The target was a MoaD/ThiS family protein from Pseudomonadota.

Target sequence: MAAPPPRPSSAWVSAEHRALQVGIKVTGRLVDYFDGTEVILPTGASVAEALAAIGITADQVGLVAVNGESVARAQYGERLLGDGDSMTVLAPLTGG

Starting nanobody, numbered sequentially along the chain: QVQLQESGGGLVQAGGSLRLSCAVSGSIDNILSMGWYRQAPGKQREFVASIYSGGGTIYRDSVKGRFTISRDNAKNTVYLQMNSLKPEDTAVYYCNALKSISKTYGRAEKYWGQGTQVTVSS

Modelled complex:
């Protein structure tokens, strides 16, 4: 007999004291959307959710790197973040 | 506090279609994004699709082109149109919402529905 899934919100609310702290660096005009240095997210948060939390949508992004490694746009929804990760978000290059 | 209620799941033959709905109620101001995740027995919950408050969408690669997430703001409802269903799409589908708690610090909380079963027979 398969038990119903545990209530993720109940378990994760208890683990809310263990939410992810993700360091954020934004560049260029993206500072107009987010001027902090970190975001607090629930465990299991993705790059896409981190972007949403700082008010930036995928179409405003030139590059996302997590801990120095770029993340392809197709992977924003599947790339999970860990506590203490550093996420850098660069605006698209405007050329010269 | 946000409450999410999924509906529209069921049994469908491979190649068929279903539309899932997620009704949102409660304190629905400052919703940053909504999304669909799924979990098959014995597997970890995995991302399916999400929609930003501004309308941008992101899909898991394996469903892109087959699934469409959309939003009806008048009804406070998010939909997942699932076409060309395959047995590997069988899972419990969960709706979630990401709500801003503090814009200055980028703090957010995630809320989950109870799930709706989708079973795709071969």
């Amino acid at each position: 007999m398969a038990a119903p899934p545990p209530r993720p919100s109940s378990a994760w609310v208890s683990a809310e004291h263990r939410a992810l702290q993700v360091g954020i660096k934004v560049t260029g005009r993206l500072v107009d959307y987010f001027d902090g240095t970190e975001v607090i997210l629930p465990t299991g948060a993705s790059v896409a959710e981190a972007l949403a939390a700082i008010g930036i949508t995928a179409d405003q992004v030139g590059l996302v790197a997590v801990n120095g490694e770029s993340v392809a746009r197709a992977q924003y929804g599947e790339r999970l973040l860990g506590d203490g990760d550093s996420m850098t978000v660069l605006a698209p290059l405007t050329g010269g | 506090q946000v409450q999410l209620q999924e509906s529209g799941g069921g049994l469908v033959q491979a190649g068929g279609s279903l539309r899932l709905s997620c009704a949102v109620s409660g304190s629905i101001d400052n919703i940053l994004s909504m999304g669909w995740y799924r979990q098959a027995p014995g597997k970890q919950r995995e991302f399916v699709a999400s929609i930003y408050s501004g309308g941008g969408t992101i899909y898991r690669d394996s469903v892109k082109g087959r699934f469409t997430i959309s939003r009806d703001n008048a009804k406070n409802t998010v939909y997942l149109q699932m076409n060309s269903l395959k047995p590997e799409d069988t899972a419990v589908y969960y709706c979630n919402a990401l709500k801003s708690i503090s814009k200055t610090y980028g703090r957010a909380e995630k809320y989950w529905g109870q799930g709706t079963q989708v079973t795709v027979s071969s």

All structures and binding effects were computed, not measured, and may be mistaken.

The first variant carried L32F in CDR1, and its predicted affinity fell relative to the starting design, the initial reference. Leu32 had packed against Ala52 and Ala53 on a target helix. With phenylalanine no reliable pose emerged, suggesting that a rigid ring fitted this alanine surface poorly.

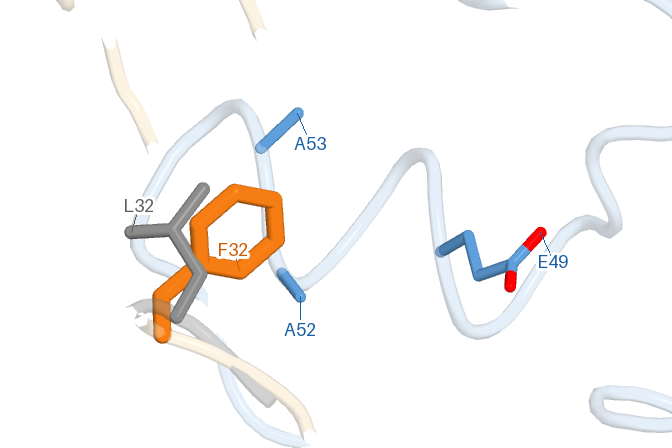
L32F laid onto the earlier pose near target Glu49, Ala52 and Ala53, with the old side chain in gray, the new one in orange and target residues in blue. Each close-up shows one of several predicted models, with close polar atoms joined by dashes; the discussion ignores those that don't recur across predictions.

The CDR3 pair E109D and K110A was disfavored by the calculation. Glu109 had made no stable contact, whereas Lys110 had lain against target Pro42 and formed a salt bridge with target Glu49. Losing that charge pair was a likely cause, but the pose was uncertain and the mutations were not separated.

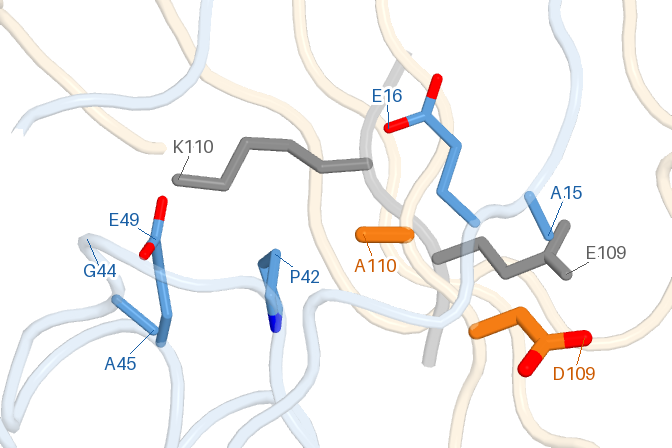
E109D and K110A with target Pro42, Gly44, Ala45 and Glu49.

R107F, also in CDR3, lowered predicted affinity. Arg107 had rested against Ile40 on a target strand. Phenylalanine could in principle cover the same nonpolar side chain, but the variant could not be placed reliably, and the contacts offered no explanation.

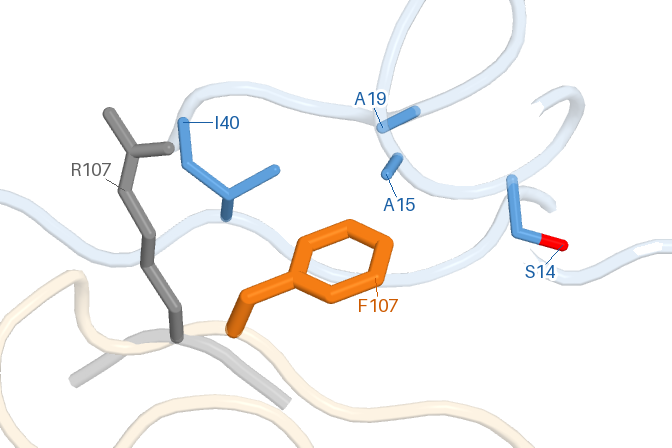
R107F with target Ser14, Ala15, Ala19 and Ile40.

With G106A in CDR3, predicted affinity rose. Gly106 had only grazed target Val39 and Ile40, whereas alanine packed against target Phe34 and Val39 and formed a backbone-to-backbone hydrogen bond with Ile40. Binder Tyr52 also gained contact with target Ala58. The added methyl group probably covered a small hydrophobic patch while steadying the loop along the strand. This variant became the reference.

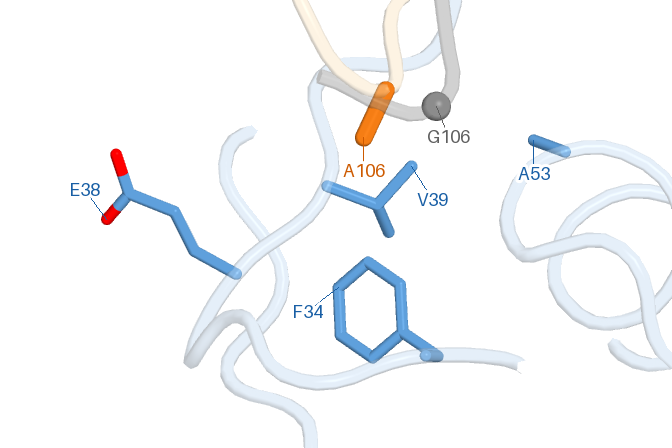
G106A with target Phe34, Glu38, Val39 and Ala53.

Combining L32Y with E109K caused a large fall in predicted affinity, and no dependable pose was obtained. Tyrosine again put a ring where leucine had met target Ala52 and Ala53, while lysine reversed the charge of a residue that had only brushed target His17 and Pro42. This variant alone could not apportion the loss.

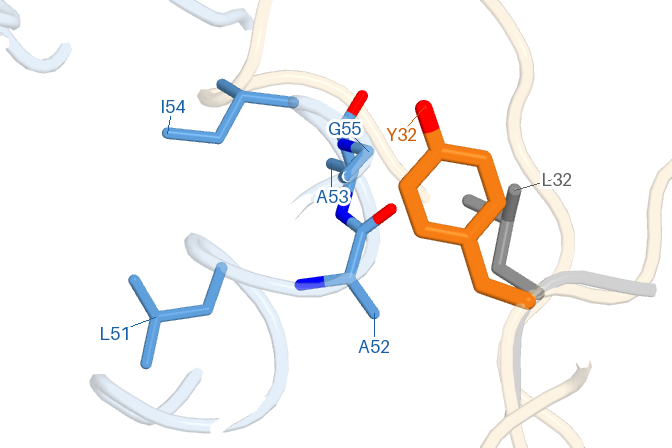
L32Y laid onto the earlier pose near target Leu51, Ala52, Ala53 and Ile54.

E109P was strongly disfavored by the calculation and left the pose unresolved. The marginal contacts of Glu109 with target His17 and Pro42 hardly accounted for so large an effect. Proline removes a backbone NH and restricts the chain, so it may have distorted CDR3 between Ala108 and Lys110, both of which engaged the target.

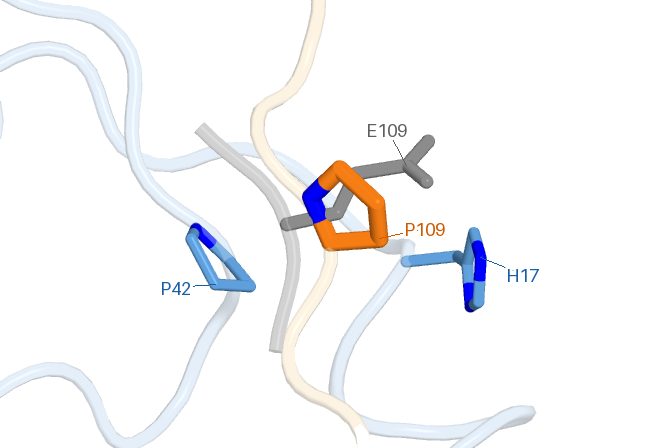
E109P laid onto the earlier pose near target His17 and Pro42.

In CDR2, Y52L reduced predicted affinity. Tyr52 had hydrogen-bonded to the backbone of target Ala48 and packed against target Leu51, Ala52, Thr57 and Ala58. The variant had no trustworthy pose, but leucine lacks both the hydroxyl and the broad ring, and presumably could not reproduce this mixture of polar and nonpolar contacts.

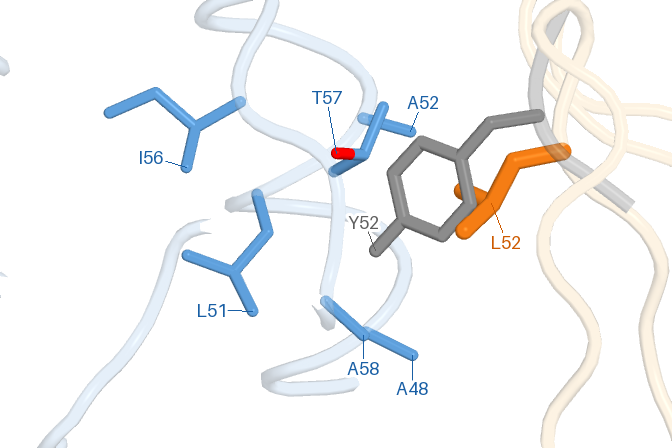
Y52L with target Ala48, Leu51, Ala52, Thr57 and Ala58.

Y105P in CDR3 produced a large rise in predicted affinity. Tyr105 had made no lasting contact, whereas proline packed against target Ile40. Its ring may also have held the loop in a shape suited to the neighboring backbone hydrogen bonds. The gain came despite binder Tyr52 losing contact with target Thr57 and Ala58, and binder Ile58 with Ala58. The mutation joined G106A in the reference.

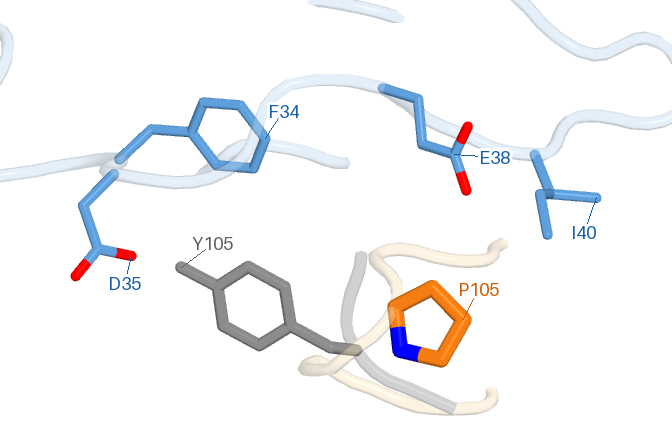
Y105P with target Phe34, Asp35, Glu38 and Ile40.

S33M in CDR1, together with G56T in CDR2, was favored by the calculation. Neither original residue had engaged the target consistently. Met33 packed against target Ala48 and Glu49, and Thr56 both contacted and hydrogen-bonded to target Asp59. Binder Tyr52 regained target Thr57 and Ala58 and added a hydrogen bond to the Ala58 backbone. The larger side chains appeared to fill unused space, although their contributions were not isolated. Both were carried into the reference.

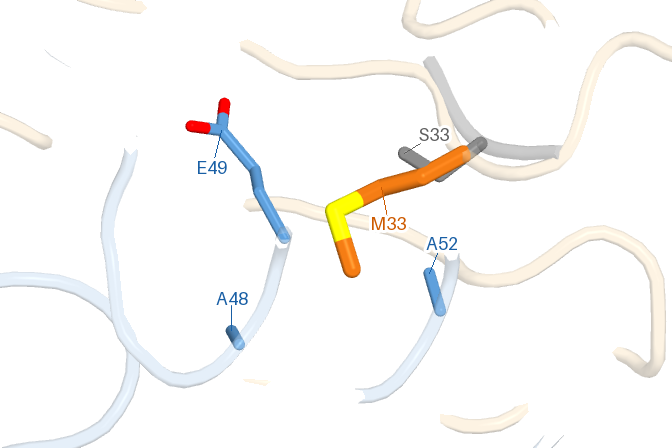
S33M with target Ala48, Glu49 and Ala52.

When L98V and A108Y were introduced into CDR3, predicted affinity fell sharply. Val98 kept leucine's contact with target Glu49. Tyr108 reached target Leu41, Pro42, Glu49 and Ala53 and hydrogen-bonded to Glu49, but lacked the backbone bond that alanine had made with target Ile40. Binder Tyr52 also lost its hold on target Ala58, and binder Ala106 left target Phe34. The bulky ring may have displaced the loop, though a cost from the shorter valine could not be excluded.

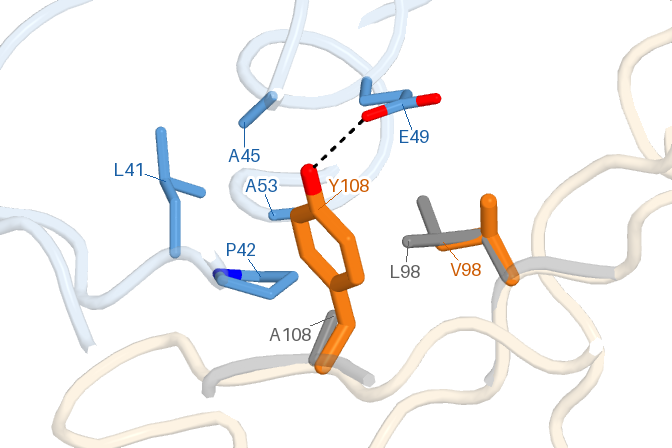
A108Y and L98V, with the old binder laid onto the new pose, near target Leu41, Pro42, Glu49 and Ala53.

The pair L32I and R107Y left predicted affinity essentially unchanged, and the reference was kept. Ile32 still met target Ala52 and Ala53, and Tyr107 still lay against target Ile40. In this background, position 107 apparently needed no positive charge and accepted a ring, so neither property simply explained the earlier result with phenylalanine.

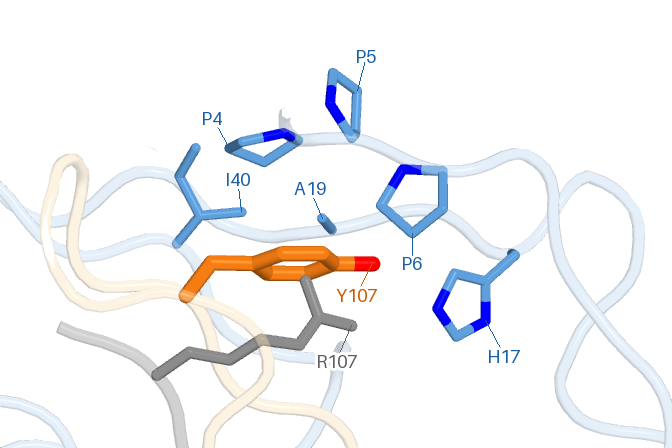
R107Y with target His17, Ala19 and Ile40.

L32Y on its own was heavily disfavored by the calculation. Leucine's packing against target Ala52 and Ala53 gave way to an uncertain pose. Tyrosine was thus sufficient for a large loss without E109K and, like phenylalanine, was probably too bulky for this face of the helix.

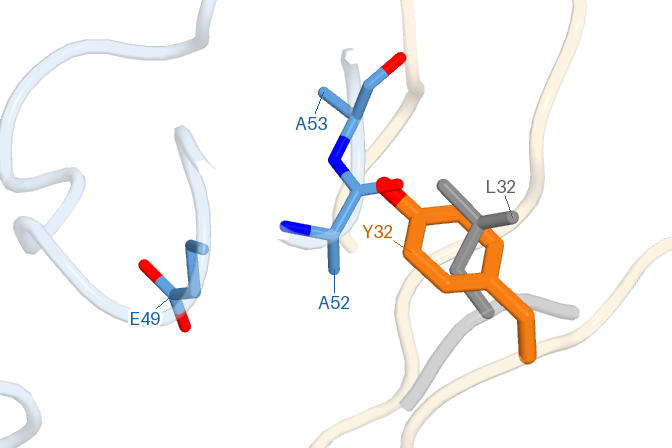
L32Y laid onto the earlier pose near target Glu49, Ala52 and Ala53.

L32I alone was neutral in the calculation and was not adopted. Isoleucine preserved the contacts with target Ala52 and Ala53, consistent with a site that suited a medium aliphatic side chain regardless of where it branched.

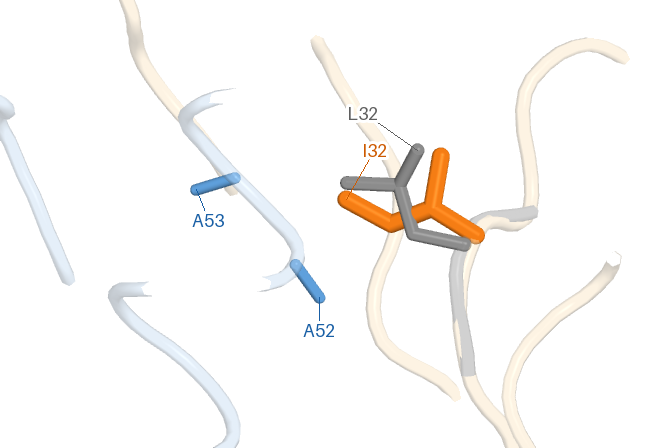
L32I with target Ala52 and Ala53.

Predicted affinity dropped steeply with A106S and A108P. Ser106 hydrogen-bonded to the backbone of target Ala53 instead of packing against target Phe34 and Val39, while Pro108 lay against target Leu41 and Ala53. Neither position kept its backbone bond to target Ile40. Serine is a poorer partner for a hydrophobic patch and proline has no NH to donate, so either could have disrupted the pairing with the strand.

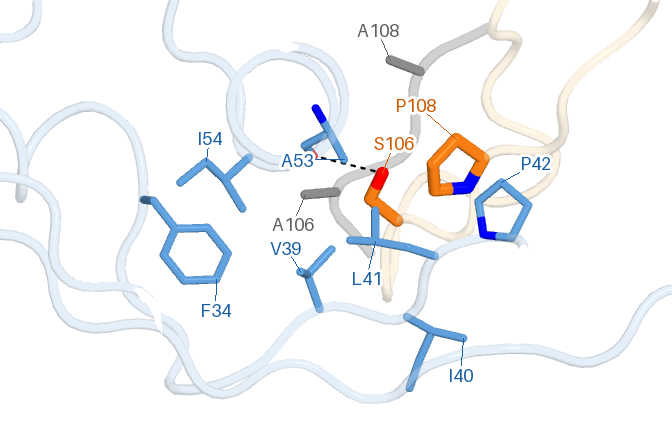
A106S and A108P with target Phe34, Val39, Ile40, Leu41 and Ala53.

A108L with E109L also brought a large fall in predicted affinity. Leu108 retained the backbone bond to target Ile40 and added contact with target Ala53, while Leu109, like glutamate, scarcely reached target Pro42. However, binder Ala106 lost target Phe34, and binder Tyr52 lost its hydrogen bond to target Ala58. Crowding at position 108 may have unsettled these contacts, but removal of the glutamate could also have contributed.

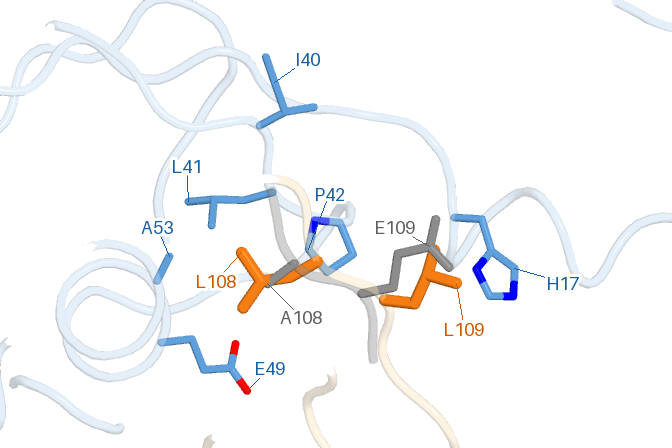
A108L and E109L with target Ile40, Leu41, Pro42 and Ala53.

T56L made no appreciable difference to predicted affinity, and the reference retained threonine. Leucine gave up the hydrogen bond to target Asp59 but packed against both Asp59 and target Ala58. Either that bond contributed little or the wider packing compensated for it.

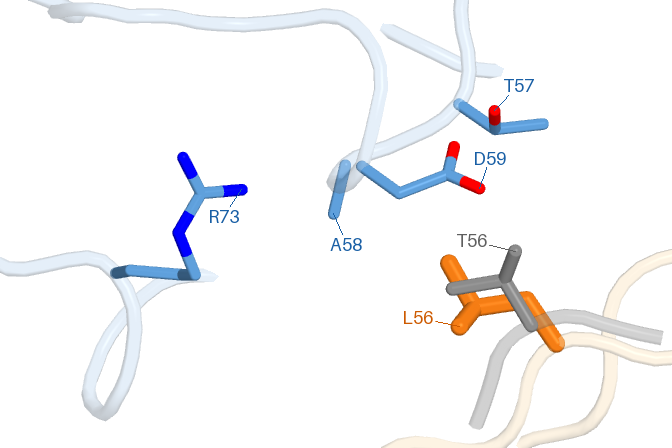
T56L with target Thr57, Ala58 and Asp59.

The CDR2 mutations Y52R and T56K were strongly disfavored by the calculation, and the binder shifted on the target. Tyrosine's hydrogen bonds to the backbones of target Ala48 and Ala58 disappeared along with its packing, leaving Arg52 only skimming target Ile40. Lys56 made no persistent contact, even though threonine had touched the acidic target Asp59. Loss of the tyrosine was a plausible cause, given the result with Y52L, but the lysine was not tested separately.

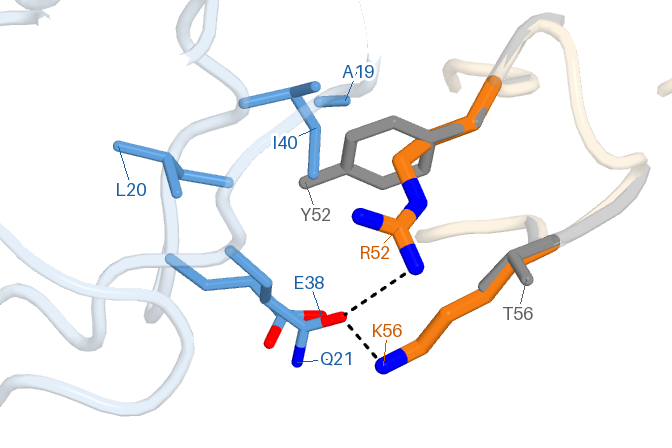
Y52R and T56K, with the old binder laid onto the new pose, near target Ala19, Glu38 and Ile40.

The best design carried S33M, G56T, Y105P and G106A. Its predicted affinity was far higher than that of the starting nanobody, and its interface was modelled with confidence.

Final sequence: QVQLQESGGGLVQAGGSLRLSCAVSGSIDNILMMGWYRQAPGKQREFVASIYSGGTTIYRDSVKGRFTISRDNAKNTVYLQMNSLKPEDTAVYYCNALKSISKTPARAEKYWGQGTQVTVSS

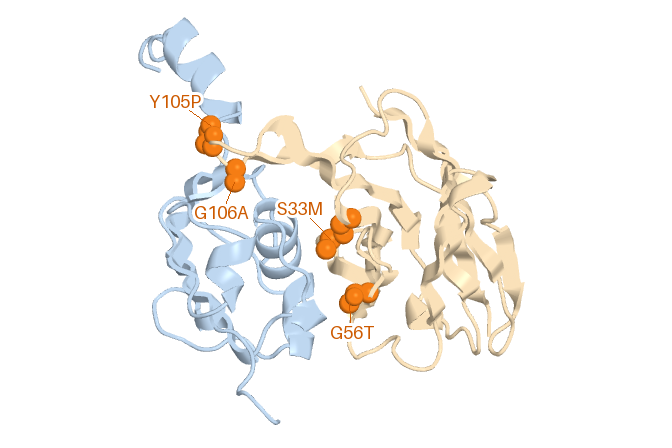
The final complex, with the target in pale blue, the binder in pale orange and side chains that differ from the start as orange spheres.

Overall, the predictions favored a compact CDR3 lying along the target strand at Ile40. Proline at binder position 105 covered Ile40, alanine at 106 met target Phe34 and Val39, and the backbones of 106 and 108 hydrogen-bonded to the strand. Against the target helix, the calculation preferred leucine or isoleucine at 32 and tyrosine at 52, with methionine at 33 favored as part of a pair. Position 56 accepted threonine or leucine beside target Asp59, and position 107 accepted arginine or, in the improved background, tyrosine. The target's acidic residues kept complementary partners: Glu49 was met by binder Lys110 and framework Tyr37, and Glu78 by framework Arg60 and Phe47, although the framework was never varied.

The predictions argued against aromatic residues at 32, loss of Tyr52, phenylalanine at 107 in the starting loop, and proline at 109. On evidence from paired mutations only, they also disfavored serine at 106, enlarging Ala108 and removing Lys110. New contacts were no guarantee of higher predicted affinity, and the favored ones left the backbone pairing with target Ile40 intact.